The target was the small subunit of a bacterial nitrite reductase (NADH).

Target sequence: MAINKATFQKVCEITDIIPGTGVCALFNGEQVAIFRPTDALNVLAISNHDPFACANVLSRGLICQHQDELWVASPLKKQRFNLTTGVCLEDESFNVKAYKARVDNGAVELSL

Starting minibinder: MKKYKVISLGGKIYILLKNASDEKLEKIKKFLKEHFSDEEFKDKIIIKNSKKFESIPKGKKFNADLEFVEAVVKFVLEQ

Predicted complex (target, then binder):
Amino acid sequence: MAINKATFQKVCEITDIIPGTGVCALFNGEQVAIFRPTDALNVLAISNHDPFACANVLSRGLICQHQDELWVASPLKKQRFNLTTGVCLEDESFNVKAYKARVDNGAVELSL
Amino acid sequence: MKKYKVISLGGKIYILLKNASDEKLEKIKKFLKEHFSDEEFKDKIIIKNSKKFESIPKGKKFNADLEFVEAVVKFVLEQ
Repeated sequence: MAINKATFQKVCEITDIIPGTGVCALFNGEQVAIFRPTDALNVLAISNHDPFACANVLSRGLICQHQDELWVASPLKKQRFNLTTGVCLEDESFNVKAYKARVDNGAVELSL
Repeated sequence: MKKYKVISLGGKIYILLKNASDEKLEKIKKFLKEHFSDEEFKDKIIIKNSKKFESIPKGKKFNADLEFVEAVVKFVLEQ
């Protein structure tokens, strides 16, 4: 019993996110950086908090590709966080939270 | 002692600096211009540099741009 505990909630429209960039939204009281890597209707989401800078800045980071995966480099401290897993490339003891994210009928939605 | 305050008021973000050097001021402008369009920077970012400023209470409403601008200012001034 007890299925469907992951419930997607709308946080913005896909048109709110310029391709190649990210935005920040509040989701359950947490700041989430939501990235749209290309013109496609897909998104990736991680915490907006940079643990090295102690600042909520990751949505403004540079999206980059490394070993066929997508990362964001912090705009301040430059460490890179995997957009799917939240793993920090330079120091795995400082990973950030990754969120389930999807685009449904133009709506960007997050789940825990 | 606090050397800066960043507040959101009337749809604008005010950067209030206390005796910031021209070098620090230009670094802040350069950094922010990399992250805001020319129109956003011109219309929404107000920088005031003075010998004194009064502390202004910071609102509690969430504003991601405000937090980013404050993080940039802090980062530049602490170098």

All the structures and outcomes described here came from computation, and none was measured in an experiment.

The first step changed the binder's His35 to Glu, Phe62 to Leu and Phe68 to Asp, and was predicted to be severely damaging. In the parent, the best design so far, His35 on helix 1 hydrogen-bonded to target Arg60, and Phe62 reached from a loop to target Leu26 and Gln31. Phe68 on helix 3 lay against target Val57, Arg60 and Pro75. The variant could not be placed reliably. A carboxylate probably suited the largely nonpolar site of Phe68 poorly, though the three effects were inseparable.

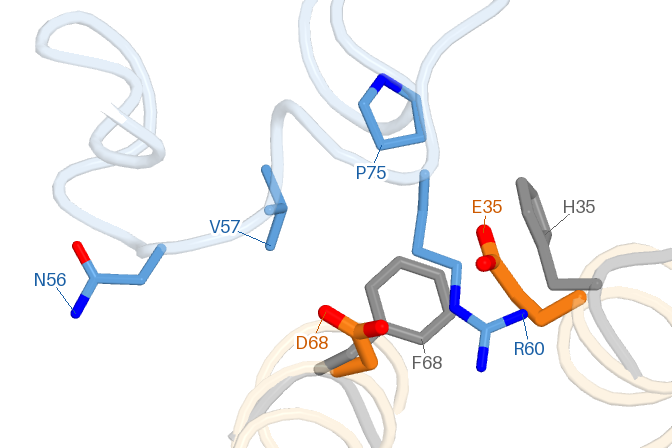
Phe68 to Asp and His35 to Glu, overlaid on the parent's pose near target Val57, Arg60 and Pro75, with old side chains gray, new ones orange and target residues blue. The close-ups each come from a single predicted structure, whose polar contacts are dashed; the discussion ignores those that don't recur across predictions.

Phe31 to Asp, His35 to Arg and Ala71 to Gly together were predicted to be deleterious. Phe31 on helix 1 had covered target Leu76, while Ala71 on helix 3 only grazed the target. No convincing complex emerged. Plausibly, the aspartate removed hydrophobic cover, the arginine faced a like charge in target Arg60, and the glycine loosened the helix.

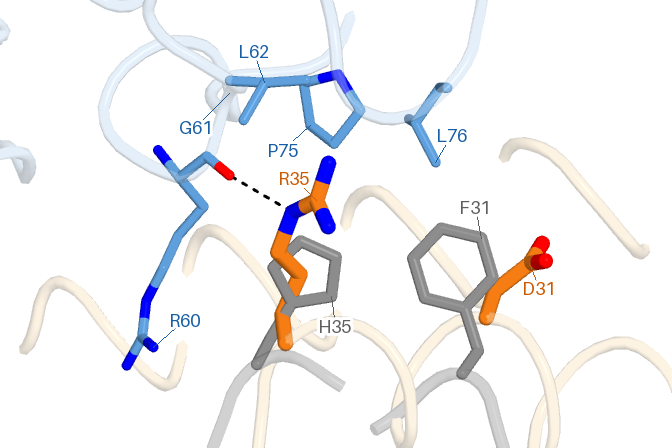
His35 to Arg and Phe31 to Asp, with target Arg60, Pro75 and Leu76.

Next came His35 to Glu, Phe62 to Asn and Val72 to Gln, predicted to be highly damaging. The binding mode became uncertain. Val72 on helix 3 had merely brushed target Leu76, so the likelier costs were losing the histidine beside target Arg60 and offering target Leu26 a small amide in place of a ring.

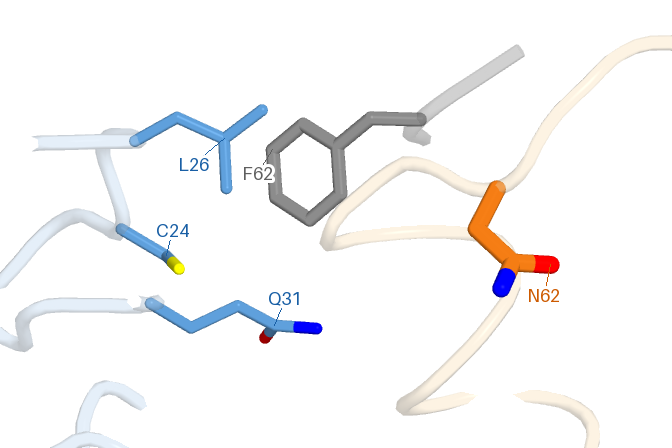
Phe62 to Asn, overlaid on the parent's pose beside target Cys24, Leu26 and Gln31.

Ala64 to Ile, Glu67 to Thr and Val72 to Tyr, all on helix 3, were predicted to be strongly deleterious. Ala64 had rested against target Cys24, and Glu67 had hydrogen-bonded to target Gln31 and Asn56. With no dependable pose to inspect, one could only infer that the larger residues crowded the interface or that threonine was a poor substitute for the carboxylate.

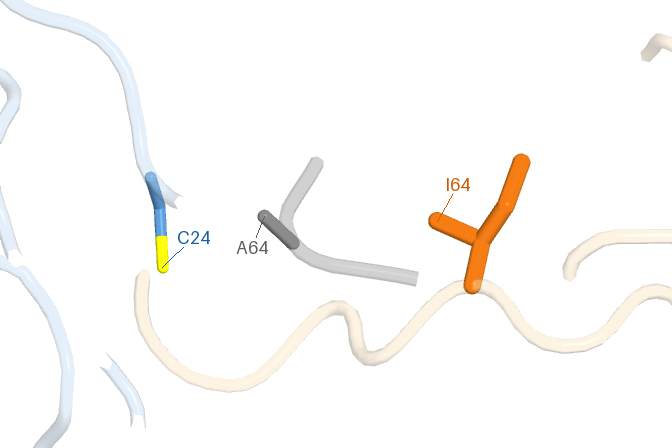
Ala64 to Ile, overlaid on the parent's pose next to target Cys24.

Changing Phe62 to Tyr and Phe68 to Tyr was predicted to be very damaging. Each ring gained only a hydroxyl, yet the binder lost its well-defined placement. At least one of their sites, by target Leu26 or by target Val57 and Pro75, apparently lacked the room or the polar partner that a hydroxyl needs.

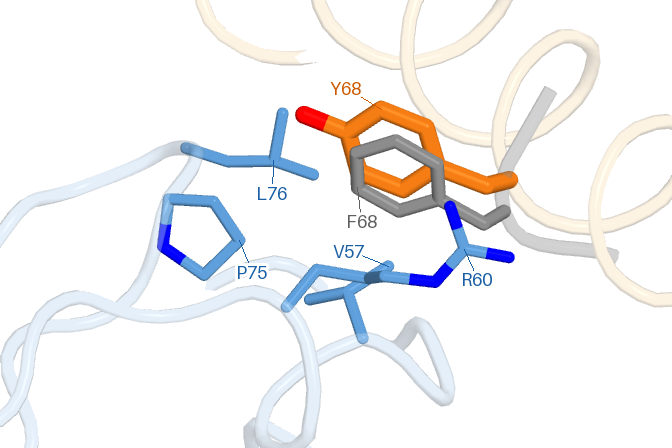
Phe68 to Tyr among target Val57, Arg60, Pro75 and Leu76.

Ile15 to Val with Ala64 to Pro was predicted to be neutral. Position 15, on strand 2, made no lasting contact in either form, and Pro64 met target Cys24 just as alanine had. Proline is compact and often fits near the start of a helix, which may explain the tolerance. The parent was kept.

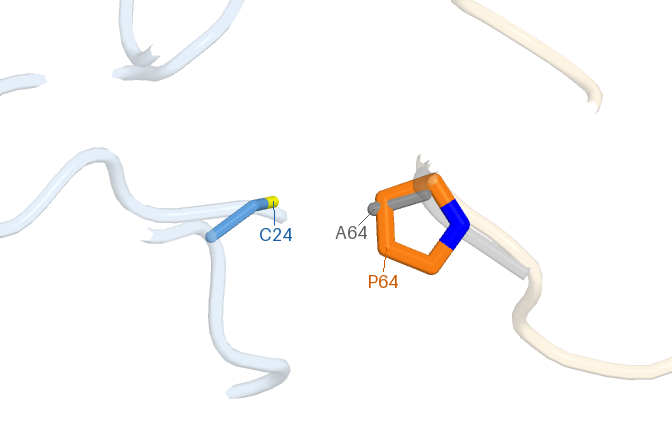
Ala64 to Pro beside target Cys24.

A step combining Phe36 to Leu, Ala64 to Ile and Phe75 to Trp was predicted to be severely deleterious. The loop residue Phe36 had leaned on target Arg60, and Phe75 on helix 3 on target Leu76. The variant found no credible pose. Leucine cannot offer arginine an aromatic face, and the extra bulk at 64 or 75 may also have interfered.

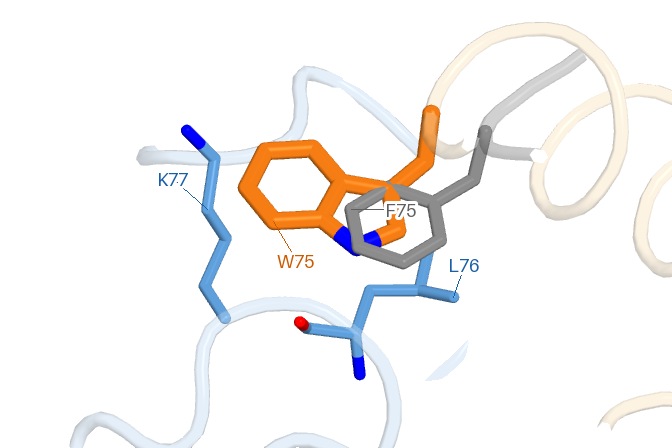
Phe75 to Trp with target Leu76 and Lys77.

Phe31 to Trp and Glu67 to Arg were predicted to be highly damaging as a pair. The complex was again poorly defined. An indole may have been too large beside target Leu76, while arginine put a long, positive donor where an acceptor had engaged target Gln31 and Asn56.

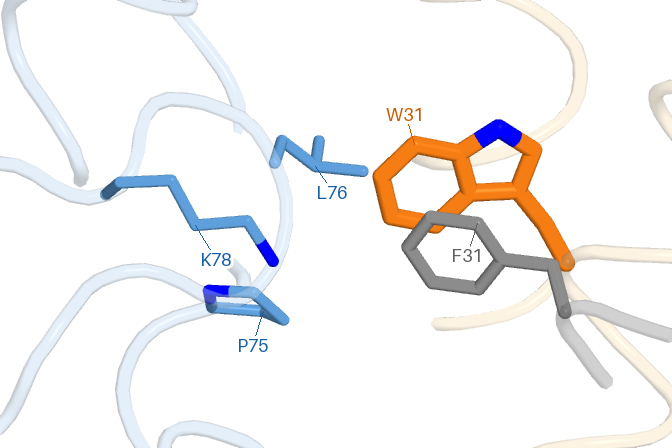
Phe31 to Trp near target Pro75, Leu76 and Lys78.

For Ala64 to Val with Glu67 to Lys, the predicted effect was strongly deleterious. No trustworthy placement remained. Charge reversal opposite target Gln31 and Asn56 was a reasonable suspect, but so was a beta-branched residue against target Cys24.

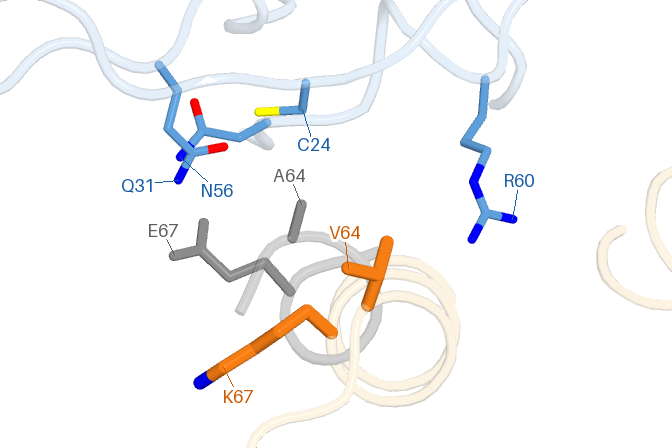
Glu67 to Lys and Ala64 to Val, with target Cys24, Gln31, Asn56 and Arg60.

Ser8 to Ile, Glu54 to Leu and Val76 to Ile were predicted to be tolerated, with no net gain. These positions, on strand 1, a loop and helix 3, had no persistent target contact before or after. Elsewhere, Phe31 picked up target Pro75 as Phe68 released it, Ala64 left target Cys24, and Glu67 lost its bond to target Asn56. The starting design remained the parent.

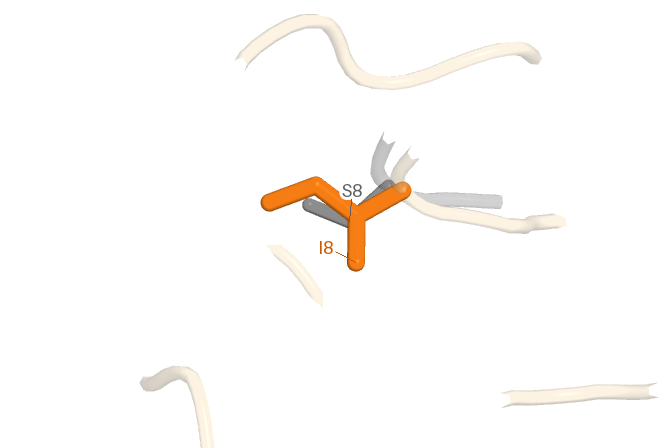
Ser8 to Ile, with no target residue near enough to draw.

Lys61 to Glu, Glu67 to Asp and Phe75 to His were predicted to be advantageous, and this variant became the parent. Loop position 61 stayed clear of the target, Asp67 kept the hydrogen bonds to target Gln31 and Asn56, and His75 still lay on target Leu76. The unchanged contacts did not explain the gain, although a shorter acid might make the same bonds with less flexibility to give up.

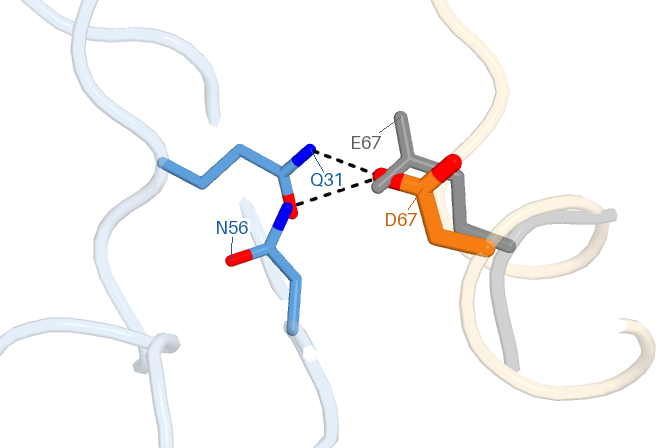
Glu67 to Asp facing target Gln31 and Asn56.

On this background, His35 to Phe with Asp67 to Glu was predicted to be damaging. Phe35 preserved the backbone hydrogen bond and the packing with target Arg60, and also reached target Pro75. Glu67 still bonded to target Gln31 and Asn56. No lost contact accounted for the result, which fitted a preference for histidine at 35, aspartate at 67, or both.

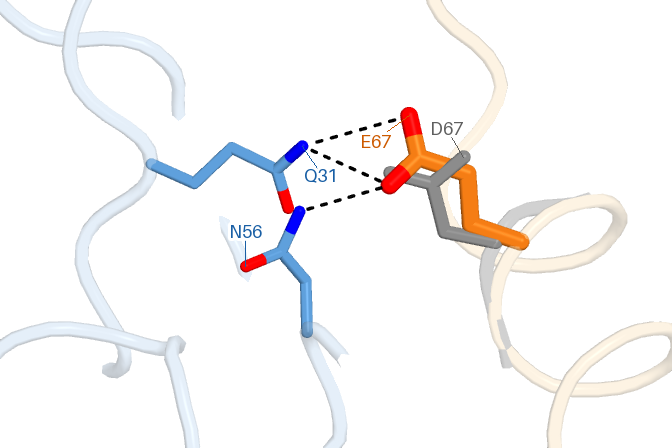
Asp67 to Glu beside target Gln31 and Asn56.

His35 to Tyr, Phe62 to Val and Phe68 to Val followed, and were predicted to be severely deleterious. The binder could no longer be positioned with confidence. The valines were probably too short to cover target Leu26, Val57 and Pro75 as the rings had, though the tyrosine by target Arg60 may have shared the blame.

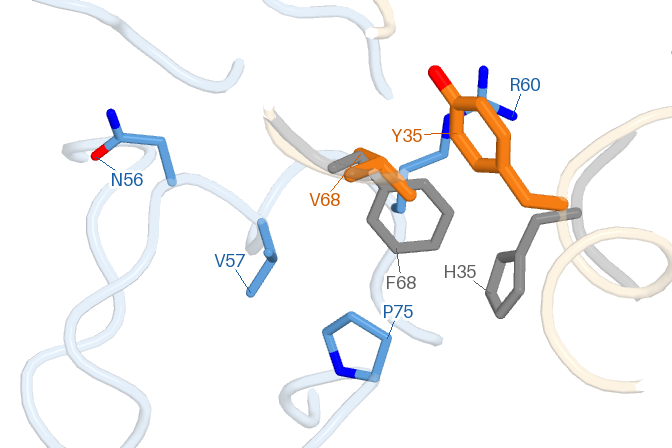
His35 to Tyr and Phe68 to Val, overlaid on the parent's pose near target Val57, Arg60 and Pro75.

Asn49 to Met and Gly59 to Ser were predicted to be beneficial, and both were carried forward. Neither position, on strand 3 and in a loop respectively, held a target contact before or after, but Phe62 now also touched target Cys24. Any effect was presumably indirect, perhaps through a steadier fold or a firmer loop leading to Phe62.

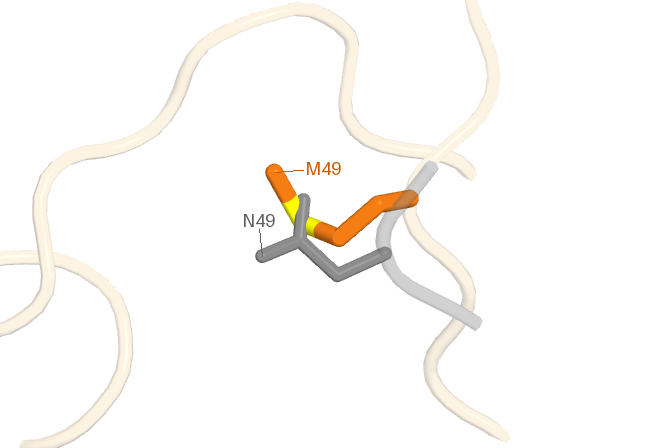
Asn49 to Met, with no target residue within drawing range.

His35 to Tyr with His75 to Met was predicted to be strongly damaging. Tyr35 retained the interactions with target Arg60, and additionally lay against target Pro75 and hydrogen-bonded to its backbone. Met75 took over the contact with target Leu76. These contacts left the penalty unexplained, a reminder that a richer-looking interface need not fare better.

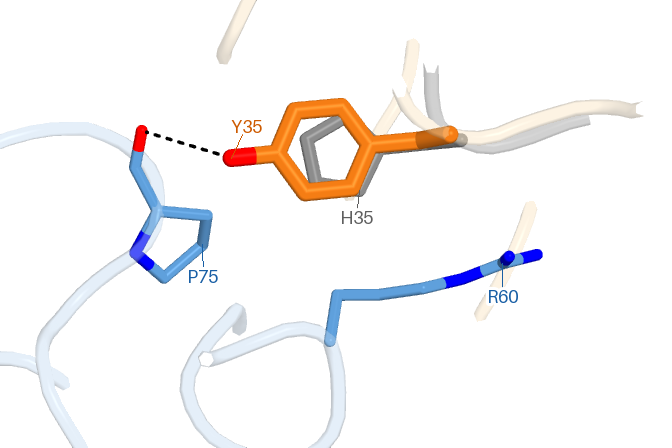
His35 to Tyr with target Arg60 and Pro75.

The replacements Leu9 to Glu, Ala64 to Pro and Lys74 to Arg were predicted to be advantageous, giving a new parent. Lys74 on helix 3 had lacked a steady partner, whereas Arg74 hydrogen-bonded to the backbone of target Ala53 and Cys54. Asp67 also settled against target Asn56, Pro64 maintained the contact with target Cys24, and position 9 on strand 1 stayed out of the interface. A guanidinium suits the exposed carbonyls of a loop, making arginine the likeliest contributor, though it was never tested alone.

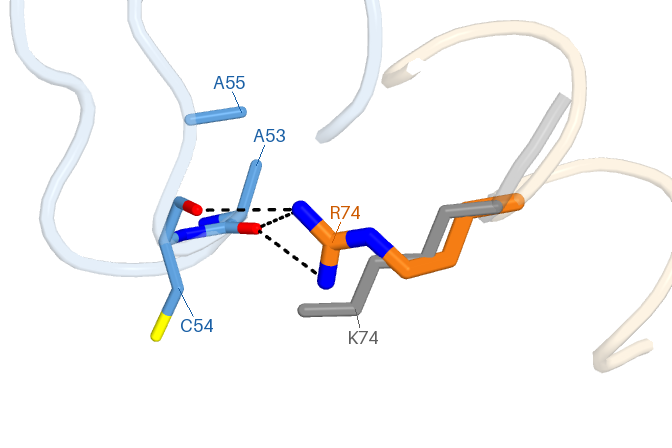
Lys74 to Arg alongside target Ala53, Cys54 and Ala55.

Asp67 to His, Arg74 to Ile and His75 to Phe were predicted to be highly deleterious. The binder adopted a different pose, with His67 against target Thr21 and Arg60, Ile74 on target Val57, and Phe75 on target Ala55 and Leu76. The hydrogen bonds from positions 67 and 74 were gone, suggesting that they had helped set the binder's orientation.

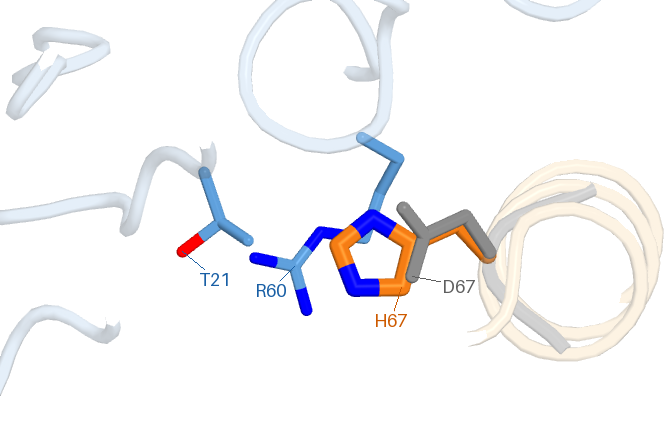
Asp67 to His near target Thr21 and Arg60, with the parent overlaid on the variant's pose.

Changing His35 to Asn, Asp67 to Glu and Glu70 to Lys was predicted to be severely damaging. No reliable complex resulted. Asparagine removed the ring beside target Arg60, and glutamate lengthened the acid facing target Gln31 and Asn56. Glu70 had made no regular contact, but reversing its charge might have disturbed helix 3 near Arg74.

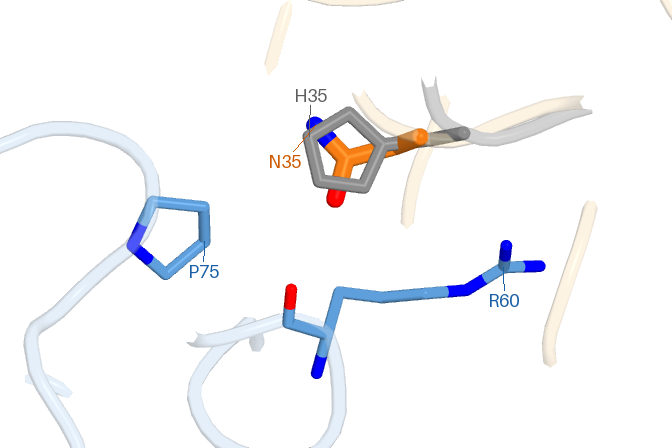
His35 to Asn next to target Arg60 and Pro75.

The best design overall carried Leu9 to Glu, Asn49 to Met, Gly59 to Ser, Lys61 to Glu, Ala64 to Pro, Glu67 to Asp, Lys74 to Arg and Phe75 to His. Together these were predicted to be strongly advantageous over the start, and the interface was modelled with confidence.

Final sequence: MKKYKVISEGGKIYILLKNASDEKLEKIKKFLKEHFSDEEFKDKIIIKMSKKFESIPKSKEFNPDLDFVEAVVRHVLEQ

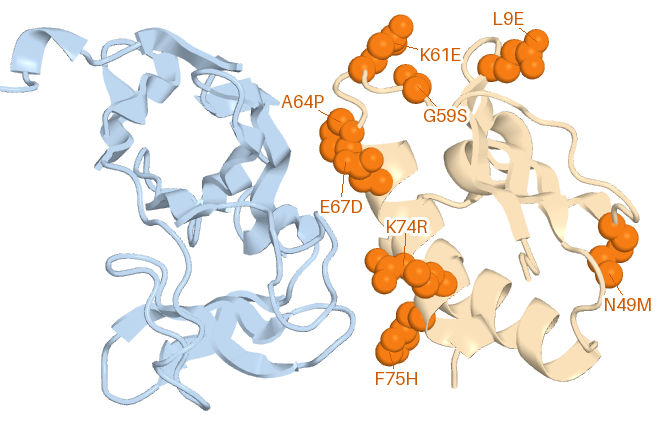
The whole final complex, with the target pale blue, the binder pale orange and side chains that differ from the start as orange spheres.

For this target, the predictions favored plain aromatic rings on the nonpolar patches: binder Phe31 on target Leu76, Phe62 across target Cys24, Ala25, Leu26 and Gln31, and Phe68 against target Val57, Arg60 and Pro75. They also favored surrounding target Arg60 with the rings of His35 and Phe36 and a salt bridge from Asp65, although that acid was never varied. Along helix 3, the preferred pattern was a compact alanine or proline at 64, a short acid at 67 for target Gln31 and Asn56, arginine at 74 for the backbone of target Ala53 and Cys54, and a modest ring such as histidine at 75.

The predictions disfavored designs that replaced His35, made the interface phenylalanines at 31, 36, 62 or 68 smaller, larger or more polar, put a beta-branched residue at 64, or gave up the acid at 67. Because the replacements always came in groups, each preference at a single position remained an inference.